# Binder design against the DUF4232 domain-containing protein from uncultured Jatrophihabitans sp.

Target sequence: MSSAAPRSTCTNVTVRVIRGSAAQGIEFAALQFSNAGKKACELYGYPMATLRLQGKQIGTPAQPATTATSAMKLAPGGTAESRLVDYVSCQAPLSDSVRVVVPGSTIHTVRPAQLRACVLRVGKLGQPE

Starting binder: PDFEGMSKKELRKVLRELQKELREVRAQKSSKASRAREREILREITDVHYLIYELNVAERRAQ

All structures and binding outcomes on this page are computational inferences, not laboratory observations.

## Step 1: R26V, L42Y

Variant R26V, L42Y has a predicted target affinity much lower than the template's, which here is the starting design. The template stays as it is. Binder R26, on helix 1, only grazes target Y87 and S89, while L42, on helix 2, rests against Y87 and V119. With both edits in place the model settles on no trustworthy arrangement, so the new contacts cannot be read. One possible reason is that tyrosine is bulkier and more polar than the leucine it replaces at a greasy contact, but the two edits are not separated here.

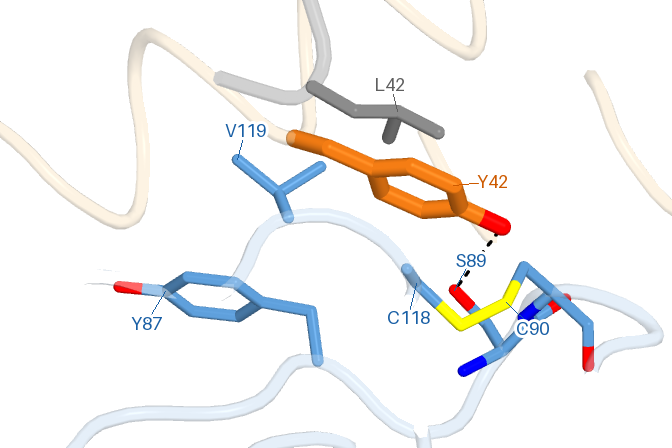
Close-up of L42Y near target Y87, S89, C90, C118 and V119, with the old side chain in gray, the new one in orange and the target's residues in blue. Dashes in these pictures mark polar contacts in a single prediction; only those that persist from model to model count as bonds in the text.

## Step 2: R43K, Y53W

Binding by the R43K, Y53W variant is predicted to trail that of the template by a wide margin, and neither edit is kept. Both positions are on helix 2. Binder R43 sits near target R121, an unfavorable pairing of like charges that lysine would not relieve. Y53 lies against F28 and R83 and hydrogen-bonds to R83 and E129. The variant's pose is too uncertain to show what replaces these contacts. Tryptophan is larger than tyrosine and lacks its hydroxyl, which may cost some of that bonding, though R43K could also contribute.

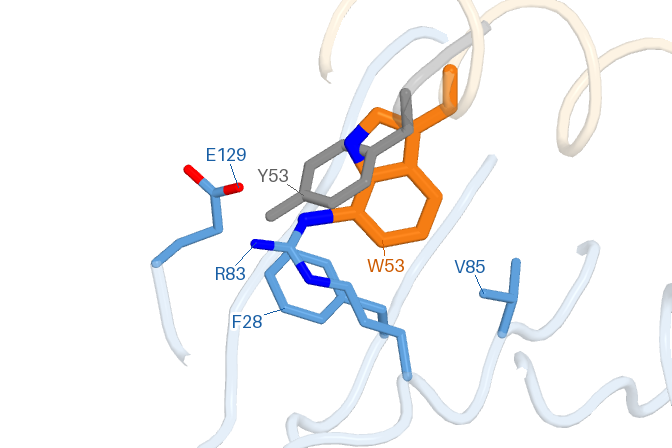
Close-up of Y53W with target F28, R83, V85 and E129.

## Step 3: L42D, T46V, Y53L

The predicted binding call for L42D, T46V, Y53L against the target is a loss, and the template does not change. All three edits are on helix 2. D42 still touches target Y87 and V119, as L42 did, and adds a hydrogen bond to S89. V46 gives up T46's contacts with V85 and D86, keeps R121 and picks up Y87 and V119. L53 keeps only R83, losing F28 and the hydrogen bonds to R83 and E129. Elsewhere, binder E4 no longer rests on T66 and T67, and D47 leaves A65. A likely factor is that leucine at 53 cannot hydrogen-bond through its side chain, but the shares of the three edits are unknown.

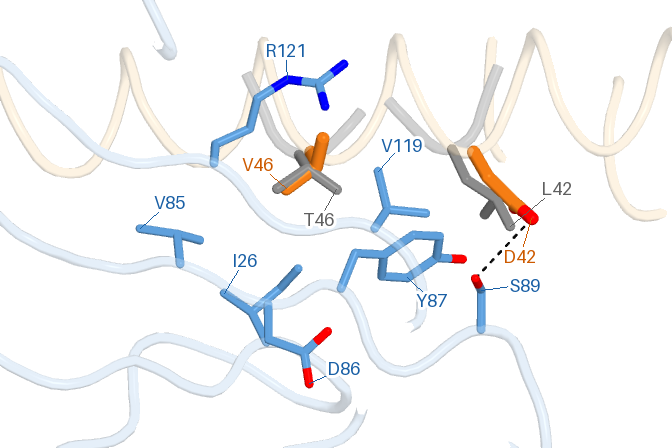
Close-up of T46V and L42D with target I26, V85, D86, Y87, S89, V119 and R121.

## Step 4: Q19R

Engagement of the target by the Q19R variant is predicted to intensify, and R19 is carried into the template. Q19, on helix 1, has no lasting contact with the target. The arginine that replaces it hydrogen-bonds through its side chain to the backbone of target Q24, in a loop. Because this edit stands alone, the predicted gain belongs to it. The probable reason is that arginine's longer side chain reaches a polar partner that glutamine does not.

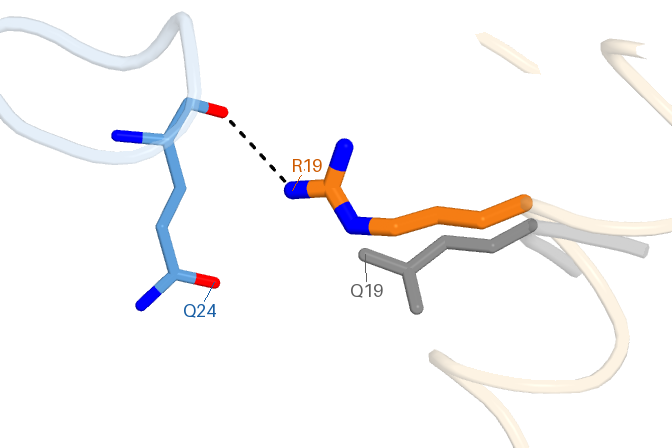
Close-up of Q19R with target Q24.

## Step 5: V57N

Variant V57N has a predicted target affinity far below the template's, so V57 stays. This residue is on helix 2, where its side chain lies against target E129, in a loop. The asparagine version yields no pose firm enough to compare. Asparagine is polar where valine is hydrophobic, and losing that greasy character may be what hurts, although a single contact with E129 does not fully explain so large a predicted drop.

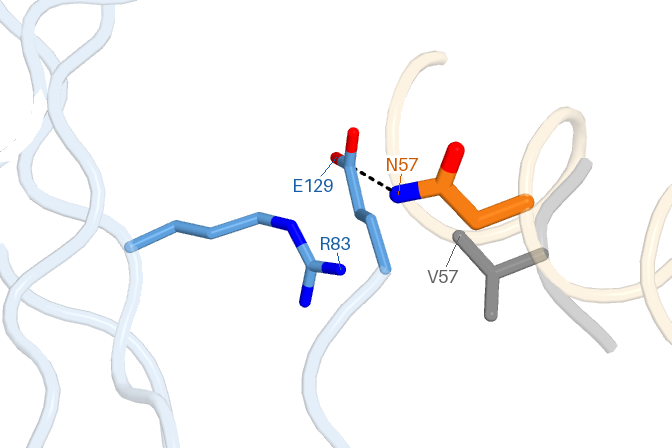
Close-up of V57N with target R83 and E129.

## Step 6: T46L

Binding by the T46L variant is predicted to trail that of the template badly, and T46 is retained. In the current template this helix 2 residue touches target V85, V119 and R121. Once leucine is introduced, the modelled interface is no longer dependable. Leucine is larger than threonine and has no hydroxyl, so it may fit poorly in this particular template. The old contacts alone do not account for the size of the loss, since two of the three neighbors are themselves hydrophobic.

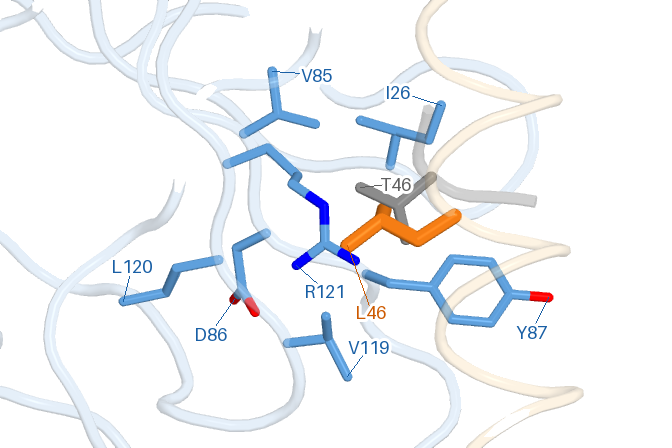
Close-up of T46L with target I26, V85, D86, Y87, V119, L120 and R121.

## Step 7: T46L, Y50Q

The predicted binding call for T46L, Y50Q against the target is a large loss, and the template is unchanged. Both residues are on helix 2. T46 touches target V85, V119 and R121. Y50 covers A65, T66, V85 and G123, and its side chain hydrogen-bonds to the backbone of K124. No reliable new pose emerges. Glutamine can still hydrogen-bond but has no aromatic ring, which may leave that broad patch poorly covered. The pair does not show how much of the loss comes from position 50.

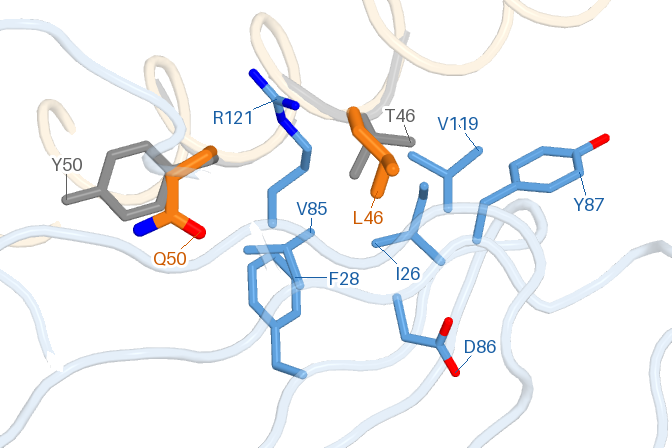
Close-up of T46L and Y50Q laid onto the earlier design's pose, with target I26, F28, V85, D86, Y87, V119 and R121.

## Step 8: Y50L

Engagement of the target by the Y50L variant is predicted to wane sharply, and Y50 remains in the template. Here the contacts can be followed. L50 keeps only target V85, losing A65, T66, G123 and the hydrogen bond to the backbone of K124. Binder L42 gains S89 and I45 gains Y87, but E4 loses its hydrogen bond to the T67 side chain, R19 loses the one to the backbone of Q24, and T46 leaves V119. Leucine has neither the ring nor the hydroxyl of tyrosine, which probably explains the lost contacts at position 50.

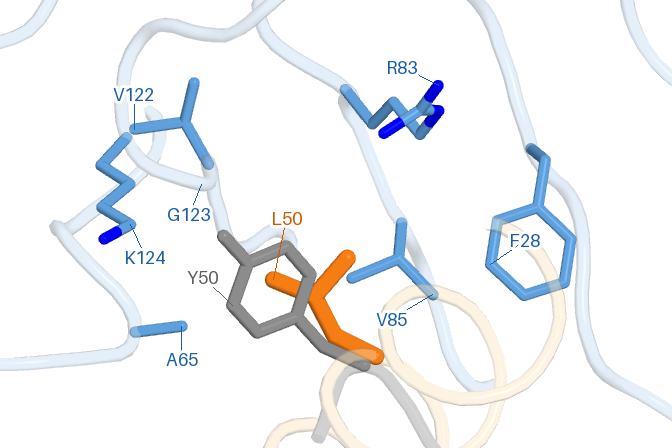
Close-up of Y50L with target F28, A65, R83, V85, V122, G123 and K124.

## Step 9: T46W, Y50Q, Y53E

Variant T46W, Y50Q, Y53E has a predicted target affinity much lower than the template's, and none of the edits is adopted. All three sit on helix 2. T46 touches target V85, V119 and R121; Y50 covers A65, T66, V85 and G123 and bonds to the backbone of K124; Y53 lies on F28 and R83 and hydrogen-bonds to R83. The new arrangement cannot be trusted. Glutamate at 53 could attract R83 but would repel nearby E129, one plausible cost among three edits that cannot be told apart.

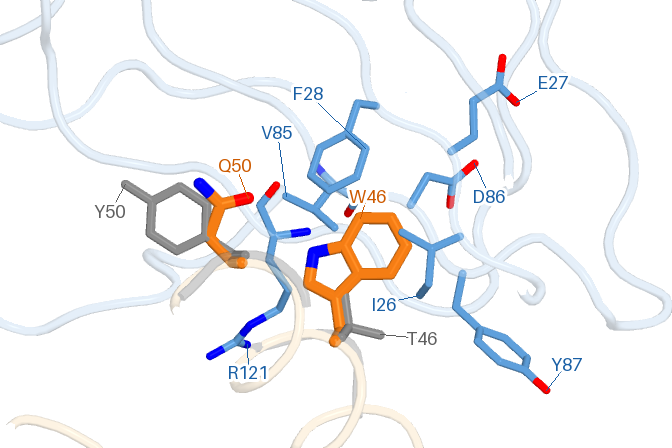
Close-up of T46W and Y50Q laid onto the earlier design's pose, with target I26, E27, F28, V85, D86, Y87 and R121.

## Step 10: R60Q

Binding by the R60Q variant is predicted to fall far behind that of the template, so R60 stays. This arginine, toward the end of helix 2, forms a salt bridge with target E129. Glutamine brings no charge, and the model gives no clear picture of what it does instead. With only one edit made, the predicted loss is attributable to it, and the missing positive charge opposite E129 is the likely reason.

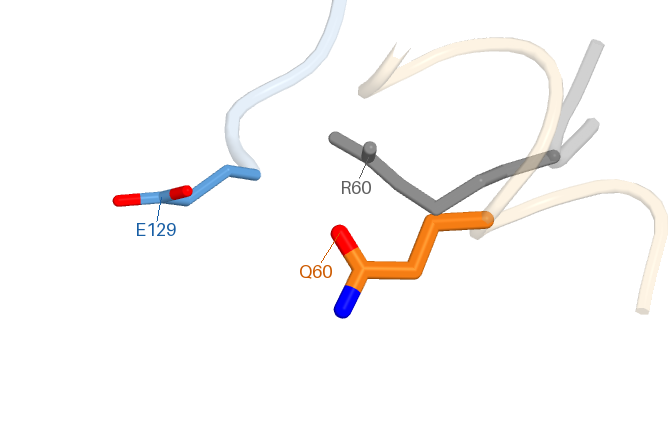
Close-up of R60Q with target E129.

## Step 11: R26Y, H49S

The predicted binding call for R26Y, H49S against the target is a large loss, and the template keeps both original residues. On helix 1, R26 makes only slight contact with target Y87 and S89, and Y26 makes no lasting contact at all. On helix 2, H49 touches Q24 and I26, whereas S49 holds only I26. I45 gains contact with Y87, while Y53 loses its hydrogen bond to R83. Swapping arginine for tyrosine removes a positive charge, which may matter, but these modest contact changes do not explain the scale of the result.

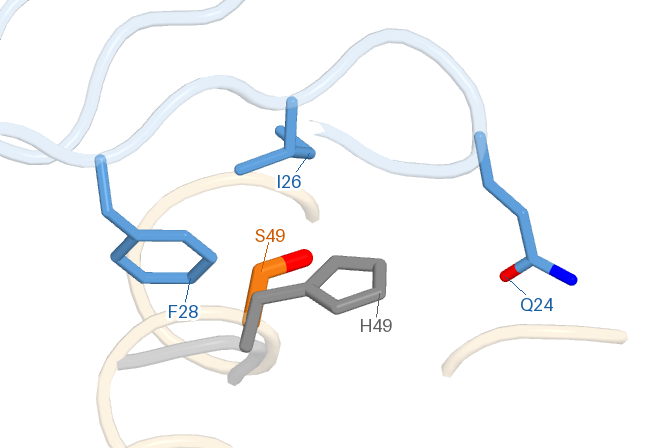
Close-up of H49S with target Q24, I26 and F28.

## Step 12: Y53K, V57I

Engagement of the target by the Y53K, V57I variant is predicted to intensify, and both edits join R19 in the template. On helix 2, K53 still lies against target F28 and R83, as Y53 did, but exchanges the hydrogen bond to R83 for a salt bridge with E129. I57 keeps V57's contact with E129. T46 loses V119. The new charge pairing with E129 is a reasonable explanation, as is the slightly larger hydrophobic side chain at 57; the gain cannot be divided between them.

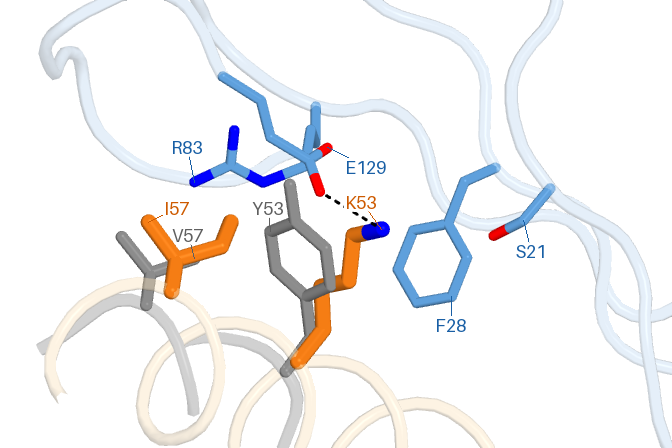
Close-up of Y53K and V57I with target S21, F28, R83 and E129.

## Step 13: E4L, R19L, I45Y

Variant E4L, R19L, I45Y has a predicted target affinity far lower than the template's, which is left alone. E4, in the binder's opening loop, touches target T66 and hydrogen-bonds to both the backbone and side chain of T67. R19, on helix 1, hydrogen-bonds to the backbone of Q24, and I45, on helix 2, rests on Y87. The variant has no dependable pose. Leucine cannot replace the side-chain hydrogen bonds at 4 or 19, a likely part of the loss, though I45Y is mixed in.

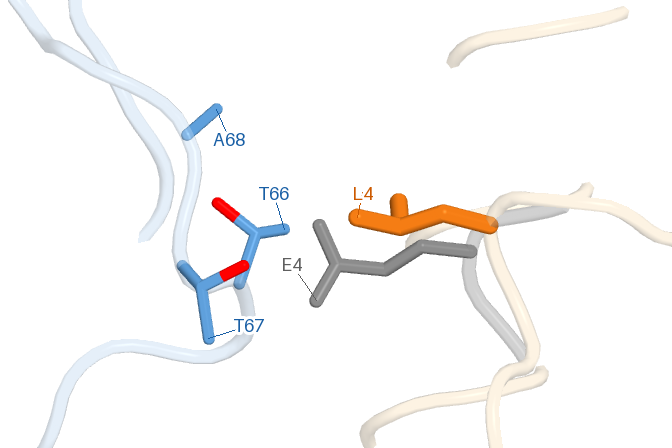
Close-up of E4L laid onto the earlier design's pose, with target T66, T67 and A68.

## Step 14: L42Y, D47H

Binding by the L42Y, D47H variant is predicted to trail that of the template by a large margin, and neither edit is kept. Both positions are on helix 2. L42 lies against target Y87 and V119, while D47 touches A65 and forms a salt bridge with R121. The edited interface is not resolved with any certainty. Histidine lacks aspartate's negative charge, so the pairing with R121 is probably lost, but the effect of L42Y cannot be subtracted.

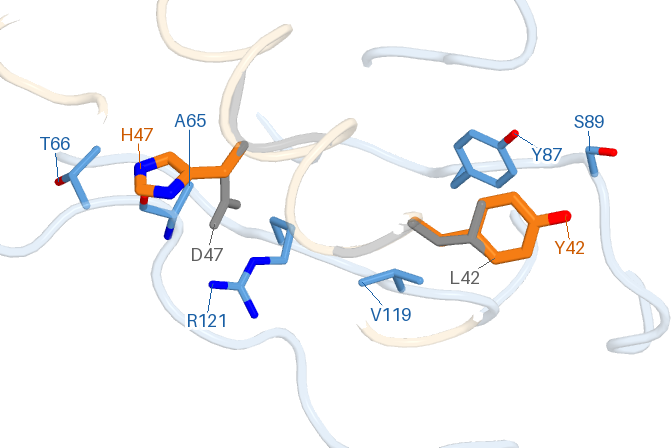
Close-up of L42Y and D47H laid onto the earlier design's pose, with target A65, T66, Y87, S89, V119 and R121.

## Step 15: K53N, E54W, R61F

The predicted binding call for K53N, E54W, R61F against the target is a large loss, and the template stands. On helix 2, K53 touches target F28 and R83 and pairs with E129, E54 forms a salt bridge with R83, and R61 lies on Q127 while hydrogen-bonding to the backbone of Q127 and P128. No convincing pose replaces these. All three edits remove a charged side chain, which probably weakens this polar edge, without showing which removal matters most.

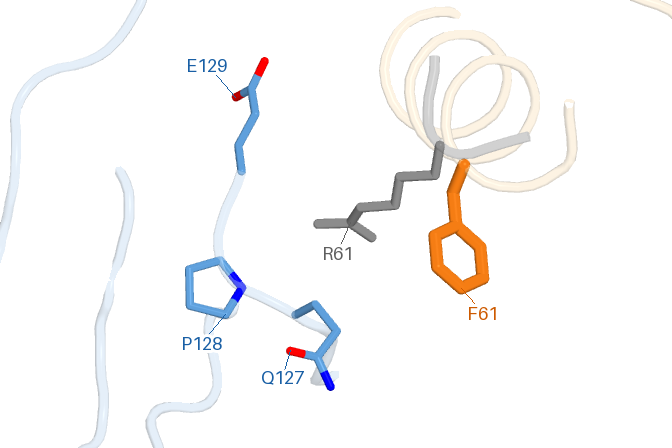
Close-up of R61F laid onto the earlier design's pose, with target Q127, P128 and E129.

## Step 16: R26S, T46F

Engagement of the target by the R26S, T46F variant is predicted to wane strongly, and both edits are dropped. In the current template R26, on helix 1, hydrogen-bonds to the backbone of target S89, and T46, on helix 2, touches I26, V85 and R121. The model cannot place the variant reliably. Serine is much shorter than arginine and may not reach S89, while phenylalanine is far bulkier than threonine; either could contribute.

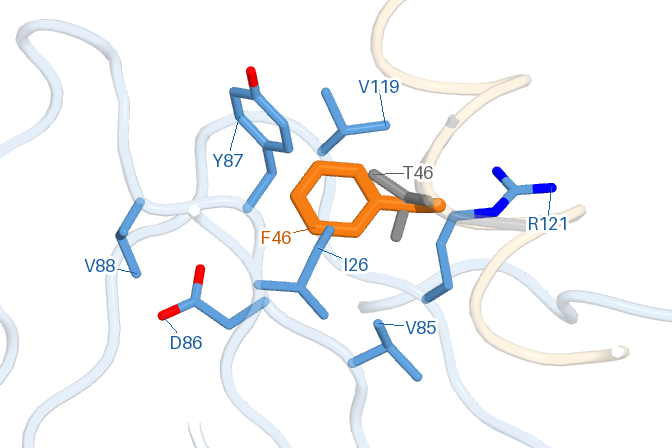
Close-up of T46F laid onto the earlier design's pose, with target I26, V85, D86, Y87, V88, V119 and R121.

## Step 17: R26F

Variant R26F has a predicted target affinity well below the template's, so R26 is retained. The arginine's side chain hydrogen-bonds to the backbone of target S89, in a loop. Phenylalanine cannot form such a bond with its side chain, and no trustworthy new pose appears. As the only edit, it carries the predicted loss, most likely through the missing polar contact.

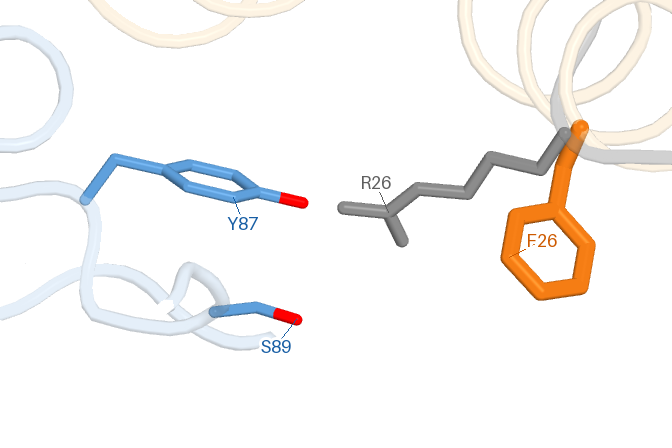
Close-up of R26F laid onto the earlier design's pose, with target Y87 and S89.

## Step 18: G5A, T46L, H49A

Binding by the G5A, T46L, H49A variant is predicted to surpass that of the template, and all three edits are carried forward. Position 5, in the opening loop, has no lasting target contact before or after. On helix 2, L46 keeps T46's contacts with target I26, V85 and R121 and adds D86, Y87 and V119. A49 retains I26 but gives up H49's contact with Q24. On helix 1, R19 now touches Q24, L22 reaches Y87 and R26 hydrogen-bonds to the S89 side chain; R43 loses V119 and Y50 loses V85. The wider hydrophobic contact of L46 plausibly helps, but the same leucine fared badly in an earlier template, so its surroundings seem to matter, and no single edit earns the credit.

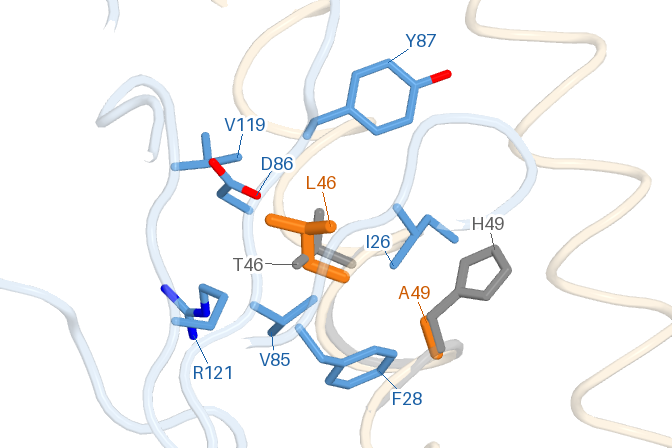
Close-up of T46L and H49A with target I26, F28, V85, D86, Y87, V119 and R121.

## Step 19: K9R, K53Y

The predicted binding call for K9R, K53Y against the target is a loss, and the template keeps both lysines. Position 9, on helix 1, has no lasting target contact in either form. On helix 2, Y53 still lies on target F28 and R83 and hydrogen-bonds to R83 and E129, but K53's salt bridge with E129 is gone. Y50 gains V85 and R61 gains Q127, while E54 loses its salt bridge with K124. Losing positive charge beside E129 is the likeliest reason, although K9R is not ruled out.

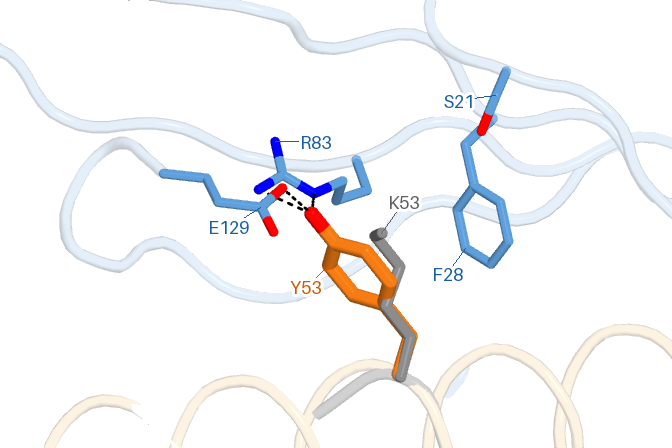
Close-up of K53Y with target S21, F28, R83 and E129.

## The best design

The overall best is the template from step 18. It differs from the start by G5A, Q19R, T46L, H49A, Y53K and V57I, and is predicted to bind far better than the starting design.

Final binder: PDFEAMSKKELRKVLRELRKELREVRAQKSSKASRAREREILREILDVAYLIKELNIAERRAQ

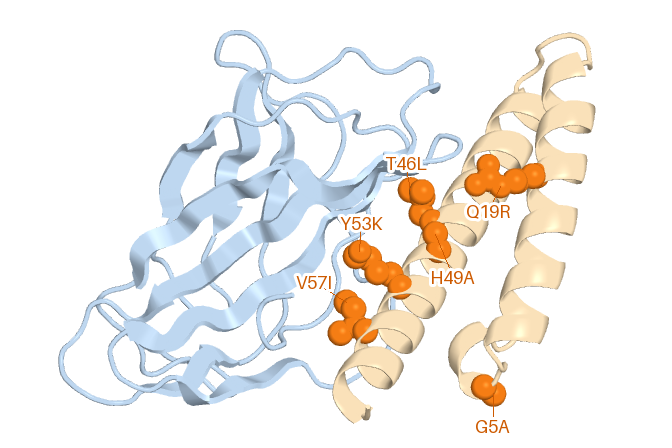
The whole final complex, with the target in pale blue, the binder in pale orange and the side chains that differ from the start as orange spheres.

## What this target wants from a binder

The predictions favor a hydrophobic center on helix 2. L42 meets target Y87 and V119, and every replacement tried there came in a losing set, though never alone. Leucine at 46 covers the strand residues I26, V85, D86 and Y87 as well as V119 and R121, but it is favored only alongside the later edits. At 49, small alanine is acceptable within a winning set.

Y50 is best left as tyrosine: leucine alone costs a great deal, and glutamine appears only in losing sets. Around this center, the predictions favor matched polar partners. Arginine at 19 suits Q24, and arginine at 26 suits S89. E4 bonding to T67 and D47 pairing with R121 also look worth keeping, on the weaker evidence of grouped edits.

Near E129, positive charge is favored. R60 should keep its charge, and lysine at 53 looks better than tyrosine, though neither comparison at 53 was made alone. Position 57 wants a hydrophobic side chain, valine or isoleucine rather than asparagine. The things to avoid are uncharged replacements for the arginines at 26 and 60, the loss of the ring at 50, and judging a larger side chain at 46 apart from its neighbors.